Editing a nanobody against a Streptomyces transcriptional regulator

The target, a transcriptional regulator from Streptomyces, has this sequence: MADNWFGYPAQKHRIHLSQAYTLLGDTTSARAEQEAALALTDAPSVMSRALLALDHAQCQHIDKDPQTAADTATTTWHQLPKGYQNGLVRTRAETLRDALTGRPRDQLTEALST

The starting nanobody, numbered sequentially rather than by an antibody scheme, is: QVQLVEYGGGSVQAGGYLRLSCVASGSNPILYIMGWYRQAPGKERELVASITIFGRTNYADSVKGRFTISRDNAKNTVYLQMNSLKPEDTAVYYCAAEDFIIGGKQYWGQGTQVTVSS

Co-folded model of the target and the binder:
């Protein structure tokens, strides 16, 4: 066994890197990490996939496509079972809502109120 | 649920081109992994091309360099540009979608015929 105790599972690392690059506004690197997380043999949980989709929505906003960002976030929210519509998922969706203006903001505000 | 309708099939000569469209309606398809499959008479249905919600594409070896998949989220449409067509590309082409969040269920269009003659 060639494993070492300093190893870090690549799967969890990719999800953390997606958020980190998203927060830095590096949407190219963030998107690459989102794809890498999707390609892992152990499929991400529903919560992890929702968080990746919300990072994607934030990237769309940073890339100056706020209507697509709102559509992505609203669709993510509506597809989640009610028990998942809380915690970190809600916080990320609200962060995007607060950054949006106009119709995209109104759309996401409405989705989060239901 | 999402409904998928394919457009753009037809008959062309070998070396020609076609562009297929798949228009999604019902649920917003922005979080679906989208793909094109094809089935020739007497053959199994096979993946031709797919595109993730993040934009990464994948192609069957037999079509790499000739076919291009793309998506337009504003129009809820996925395209397959087919260049340098060959008789072995003759098949019914199906649009397919799979939900990225929940997963598991695939949705299918009714298919569009592509015929490439020598």
């Amino acid at each position: 066994m060639a494993d070492n105790w300093f190893g870090y599972p690549a799967q969890k690392h990719r999800i953390h890197l997606s958020q980190a690059y998203t927060l830095l506004g590096d949407t190219t690197s963030a998107r690459a990490e989102q794809e890498a997380a999707l390609a892992l043999t152990d499929a991400p949980s529903v919560m992890s996939r929702a968080l990746l989709a919300l990072d994607h929505a934030q990237c769309q906003h940073i890339d100056k496509d706020p209507q697509t960002a709102a559509d992505t976030a609203t669709t993510t929210w509506h597809q989640l079972p009610k028990g998942y519509q809380n915690g970190l998922v809600r916080t990320r969706a609200e962060t995007l809502r607060d950054a949006l203006t106009g119709r995209p903001r109104d759309q996401l505000t409405e989705a989060l109120s239901t | 649920q999402v409904q998928l309708v394919e457009y753009g099939g037809g008959s062309v000569q070998a070396g020609g081109y076609l562009r297929l469209s798949c228009v999604a309606s019902g649920s917003n398809p922005i979080l679906y992994i989208m793909g094109w499959y094809r089935q020739a008479p007497g053959k199994e249905r096979e993946l031709v091309a797919s595109i993730t919600i993040f934009g990464r594409t994948n192609y069957a070896d037999s079509v790499k360099g000739r076919f291009t998949i793309s998506r337009d989220n504003a129009k809820n449409t996925v395209y397959l540009q087919m260049n340098s067509l060959k008789p072995e590309d003759t098949a019914v082409y199906y649009c397919a979608a799979e939900d990225f969040i929940i997963g598991g269920k695939q949705y299918w269009g009714q298919g569009t015929q592509v015929t490439v003659s020598s």

All structures here are computed models of target and binder, and every binding outcome is a prediction, not a measurement.

What happens when the nanobody takes R56K in CDR2 and I101K in CDR3? The variant is predicted to bind far more weakly than the starting baseline, and has no reliable pose. Originally, R56 touches target E35 and hydrogen-bonds to it through the backbone, while I101 does the same with target R49. Lysine beside that arginine could be repelled, though either edit may be responsible.

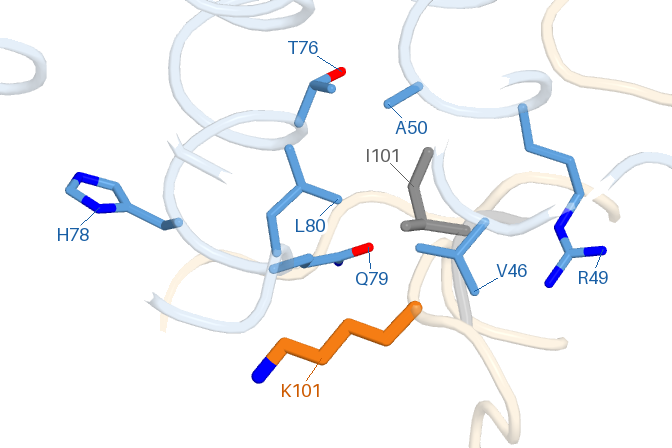
I101K is overlaid on the baseline pose near target V46, R49 and Q79, with the old side chain gray, the new one orange and target residues blue. Dashes in these pictures mark polar contacts in a single prediction; a bond that most other predictions lack is treated as absent in the text.

How do the CDR3 edits F100Y and I101V fare? They come out far behind in the prediction, with no dependable placement. Binder F100 normally rests against target L38 and R49, and I101 against R49. Tyrosine adds a hydroxyl and valine shortens the hydrophobic reach, but their effects cannot be separated here.

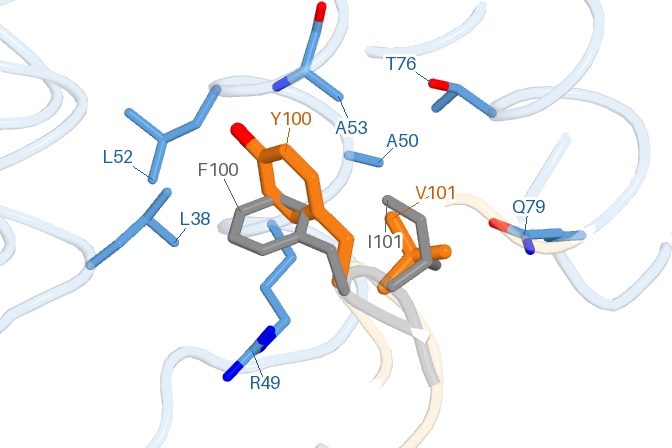
F100Y and I101V are shown with target L38, R49 and A50.

What about N28Y in CDR1 with F54N in CDR2? The pair is predicted to destabilize the complex severely, leaving the pose uncertain. Binder N28 only grazes target D71 and T75, whereas F54 lies against target Q34, E35 and H56. Losing that broad ring could be costly, as could the added bulk at 28.

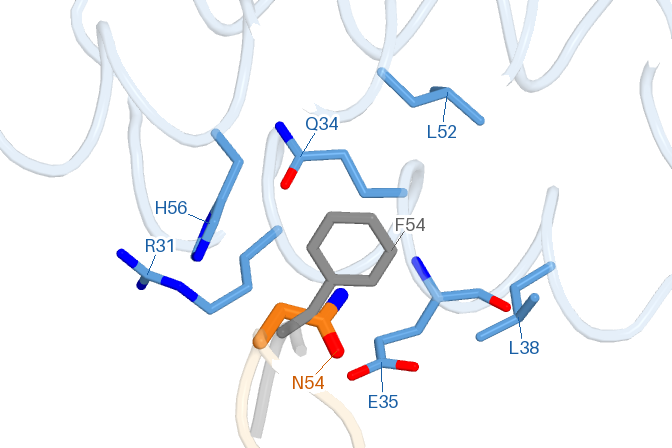
F54N is overlaid on the baseline pose near target Q34, E35 and H56.

What follows from I53V in CDR2 and D99E in CDR3? Predicted binding is much weaker, and the model finds no convincing arrangement. In the baseline, the backbone of I53 hydrogen-bonds to target H56, and D99 bonds to target Q79. Both edits preserve chemical character, so side-chain length may matter at one or both sites.

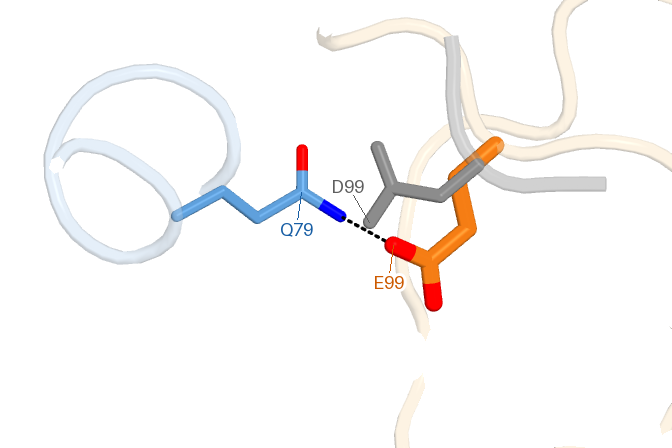
D99E is shown with target Q79.

What does F54L with D99N do? It is predicted to be very harmful, with no trustworthy pose. Leucine stays hydrophobic but lacks the flat ring that meets target Q34, E35 and H56. Asparagine removes the charge facing target Q79 but can still hydrogen-bond, which makes the lost ring the likelier cause.

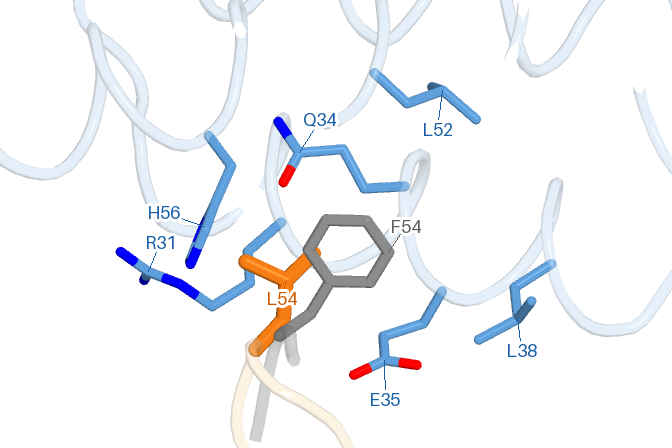
F54L is overlaid on the baseline pose near target Q34, E35 and H56.

How does CDR2 respond to I53T and R56G? The variant falls far behind in the prediction and cannot be placed reliably. The baseline's hydrogen bonds to target H56 and E35 use the backbone at these positions, so in principle both could survive. Threonine adds polarity and glycine adds flexibility, but the contacts do not explain the result.

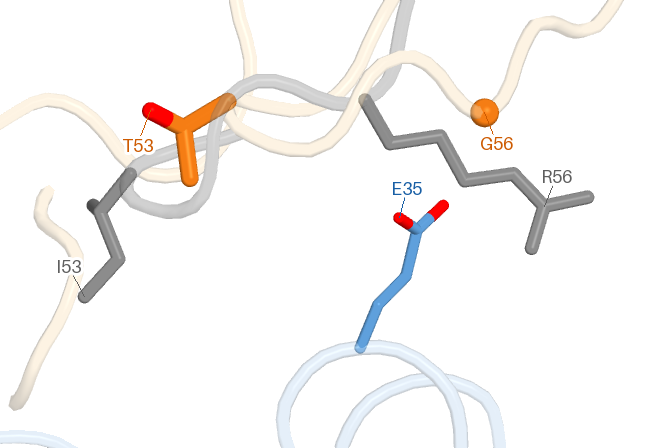
R56G and I53T are shown with target E35.

What is the effect of I102F in CDR3? It is predicted to bind more tightly. Isoleucine only brushes target R49, Q79 and P81, whereas phenylalanine settles against V46 and Q79. The larger hydrophobic surface apparently outweighs the loss of the backbone hydrogen bond from binder I101 to target R49. I102F joins the baseline.

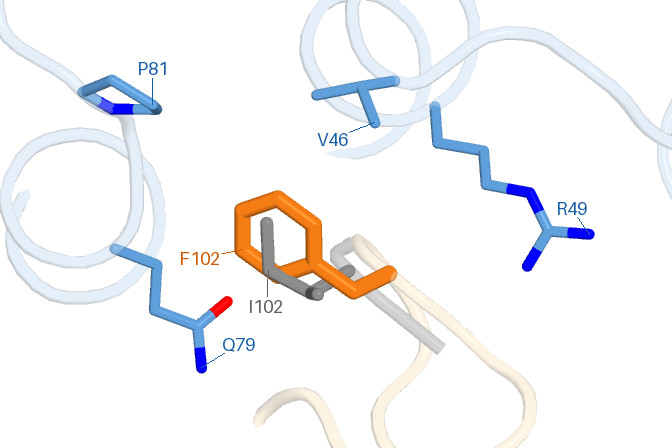
I102F is shown with target V46, R49, Q79 and P81.

What happens with I30Q in CDR1 and I101R in CDR3? The complex is predicted to be greatly destabilized, and its pose is unresolved. Binder I30 otherwise sits against target D71, T72 and T75, and I101 against R49. Both edits give up hydrophobic side chains, and arginine also brings positive charge toward R49. Either could hurt.

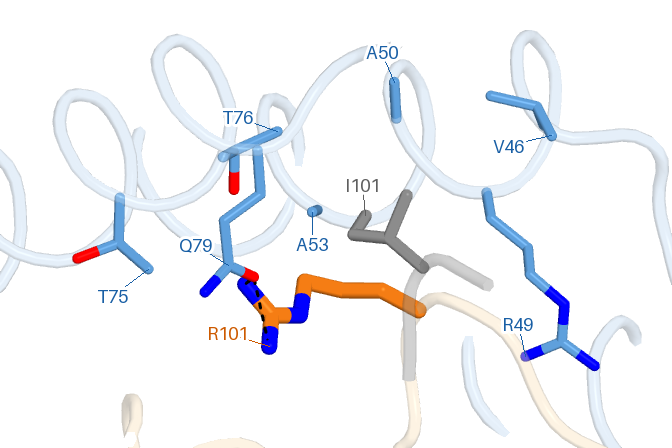
I101R is shown with target V46, R49, A50 and T76.

How do T52I and I53Q in CDR2 compare with the baseline? They are predicted to bind far more weakly, without a credible pose. Binder T52 touches target E35 and L38 and hydrogen-bonds to E35, which an isoleucine side chain cannot do. Glutamine at 53 might also disturb the backbone bond to target H56.

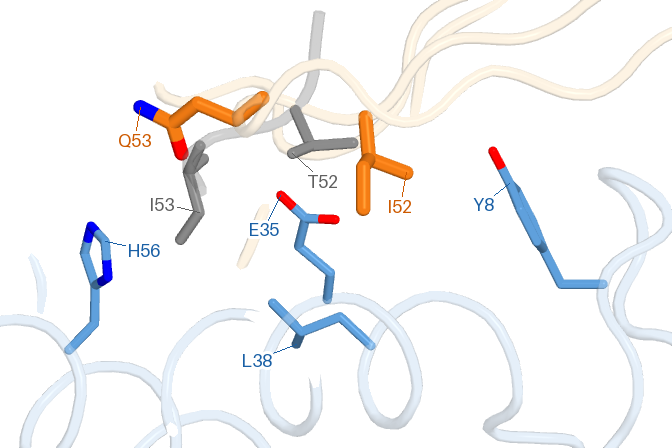
T52I and I53Q are shown with target E35, L38 and H56.

What does N28D do by itself? This CDR1 edit is predicted to be very harmful, and no reliable pose emerges. Although binder N28 makes only glancing contact with target D71 and T75, aspartate would put a negative charge near D71. Repulsion is a plausible explanation, as is a change in loop shape.

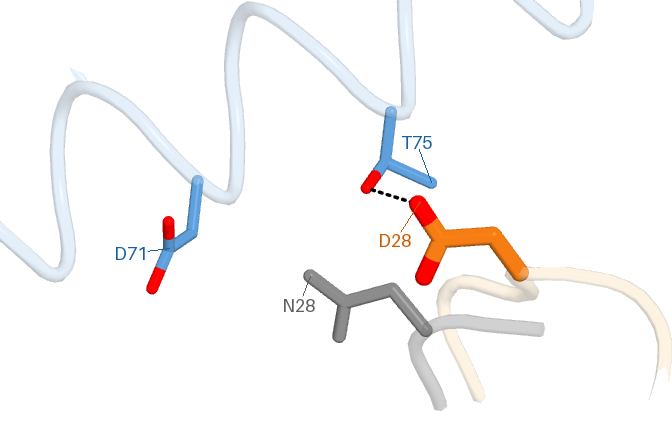
N28D is shown with target D71 and T75.

What comes of pairing R56G with I101L? The variant comes out far ahead in the prediction. Where I101 meets only target R49, leucine also reaches A50, T76 and Q79, suggesting a better fit between the target's helices. G56 no longer rests against target E35 but keeps its backbone hydrogen bond there. Binder F54 gains contact with target L38, while D99 loses its bond to target Q79. Leucine's wider contact may drive the gain, though neither edit is tested alone. Both enter the baseline.

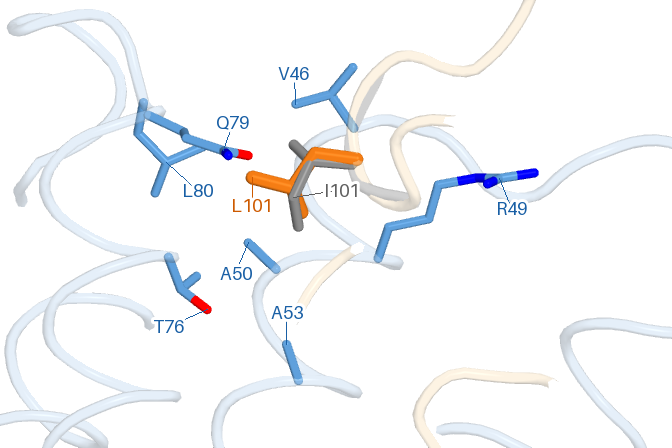
I101L is shown with target R49, A50, T76 and Q79.

How does I30T fare in CDR1? It is predicted to bind more weakly. Isoleucine spans target D71, T72 and T75, but threonine retains only T72. The smaller, more polar side chain seems to cover too little of this helix.

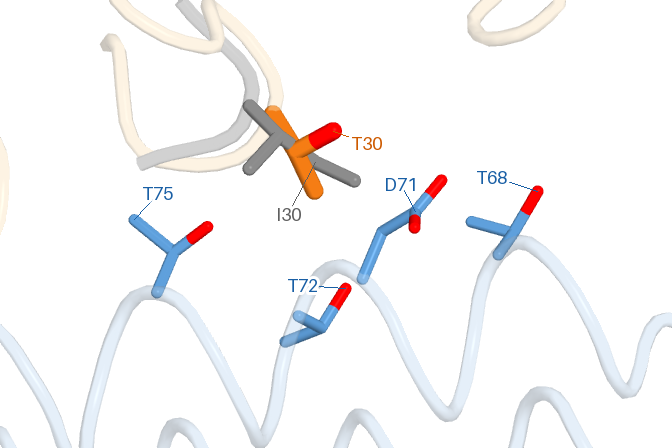
I30T is shown with target D71, T72 and T75.

What happens when F100Y is made alone on this baseline? It is predicted to stabilize the complex. Tyrosine keeps the contacts with target L38 and R49 and the binder backbone's hydrogen bond to R49. It adds a bond to the backbone of R49, presumably through its hydroxyl. The earlier loss with this edit may therefore reflect I101V or the different surrounding residues. F100Y is kept.

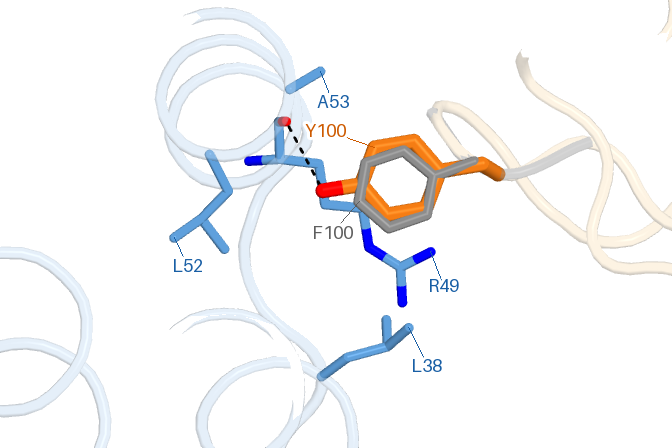
F100Y is shown with target L38, R49, L52 and A53.

What about L31F in CDR1? Binding is predicted to be much weaker, and the pose becomes uncertain. Binder L31 nestles against target T75 and T76. Phenylalanine is also hydrophobic, but its larger, rigid ring may not fit that space.

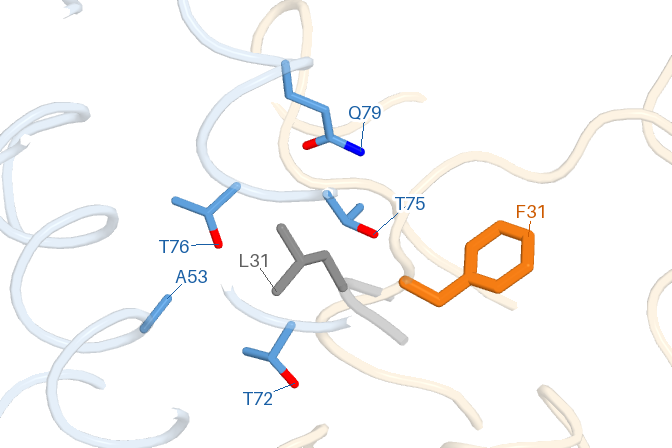
L31F is overlaid on the baseline pose near target T72, T75 and T76.

What do D99N and G103P do together in CDR3? They are predicted to be helpful. Binder D99 by now scarcely reaches target Q79, and asparagine restores the hydrogen bond. Glycine at 103 has no lasting target contact, whereas proline leans on target R49 and may stiffen the loop. Either or both could supply the gain, and both are carried forward.

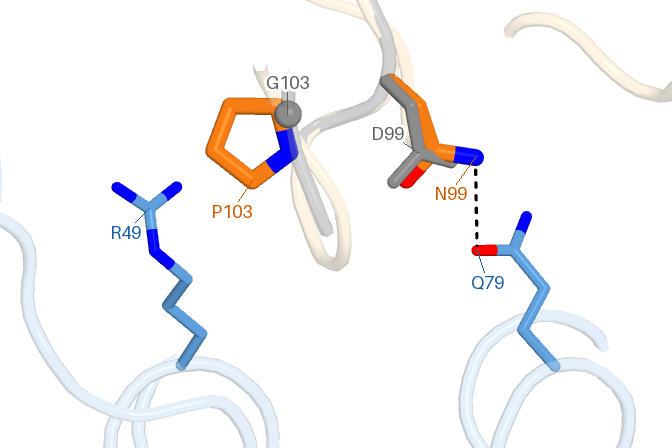
D99N and G103P are shown with target R49 and Q79.

How does I53F with Y100Q turn out? It lands far behind in the prediction. Binder F53 touches target T72 but loses the backbone bond to target H56. Q100 keeps target L38 but gives up all of tyrosine's interactions with R49. Binder L31 also loses target T76, and binder T52 loses target L38. A new backbone bond from binder L101 to target R49 apparently cannot offset these losses, which neither edit can be blamed for alone.

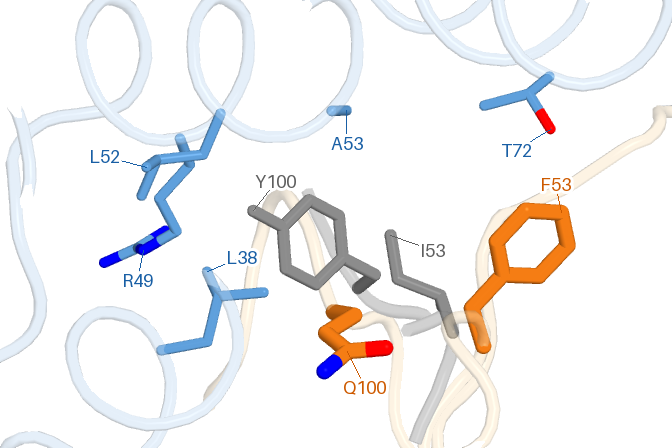
Y100Q and I53F are shown with target L38, R49 and T72.

What is the effect of P103Q? The edit is predicted to destabilize the complex. Proline rests on target R49, while glutamine makes no sustained contact. This suggests that proline contributes through that contact, its restraint of the backbone, or both. The baseline keeps P103.

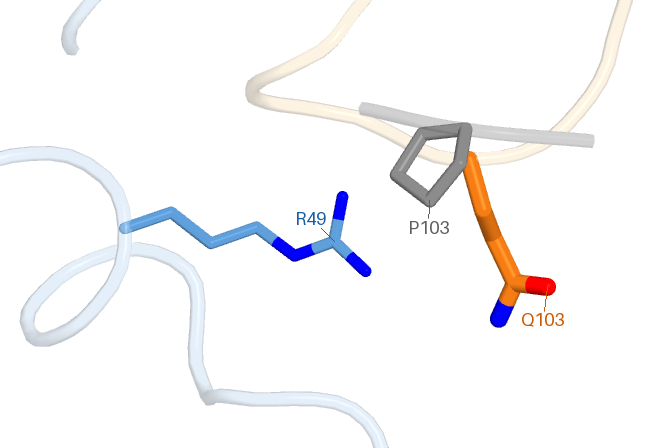
P103Q is shown with target R49.

The best design overall carries R56G, D99N, F100Y, I101L, I102F and G103P. It has a confidently modeled interface and is predicted to bind far more tightly than the starting nanobody.

Its sequence is: QVQLVEYGGGSVQAGGYLRLSCVASGSNPILYIMGWYRQAPGKERELVASITIFGGTNYADSVKGRFTISRDNAKNTVYLQMNSLKPEDTAVYYCAAENYLFPGKQYWGQGTQVTVSS

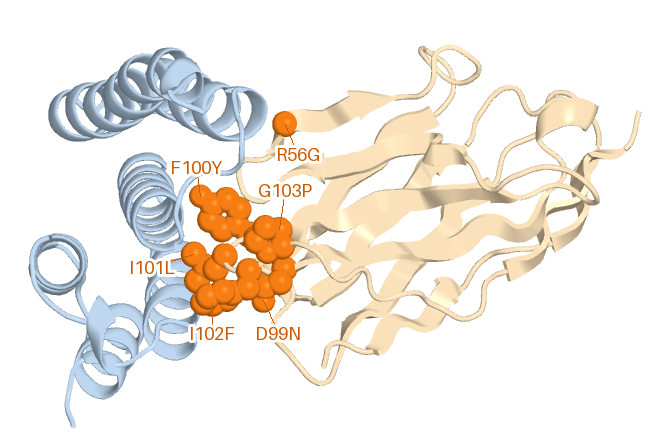
The final complex shows the target in pale blue, the binder in pale orange and the side chains that differ from the start as orange spheres.

For this mostly helical site, the predictions favor a CDR3 that gathers around target R49. They favor tyrosine at binder position 100 for both ring contact and hydrogen bonding, leucine at 101 to reach target A50, T76 and Q79, phenylalanine at 102 against target V46, and proline at 103. Asparagine at 99 supplies a polar partner for target Q79.

In CDR2, the favored arrangement has T52 hydrogen-bonding to target E35 and F54 spread across target Q34, E35, L38, L52 and H56. The backbones of binder I53 and G56 bond to target H56 and E35, respectively. In CDR1, the aliphatic I30 and L31 cover the target helix from D71 to T76.

The predictions argue against an acid at binder position 28, threonine at 30, phenylalanine at 31 and glutamine at 103. More tentatively, because the evidence comes from paired edits, they disfavor positive charge or valine at 101, losing the rings at 54 or 100, and replacing T52 or I53. Such cautions deserve retesting, since R56G, D99N and F100Y each appear in a poorly faring pair and also in the best design.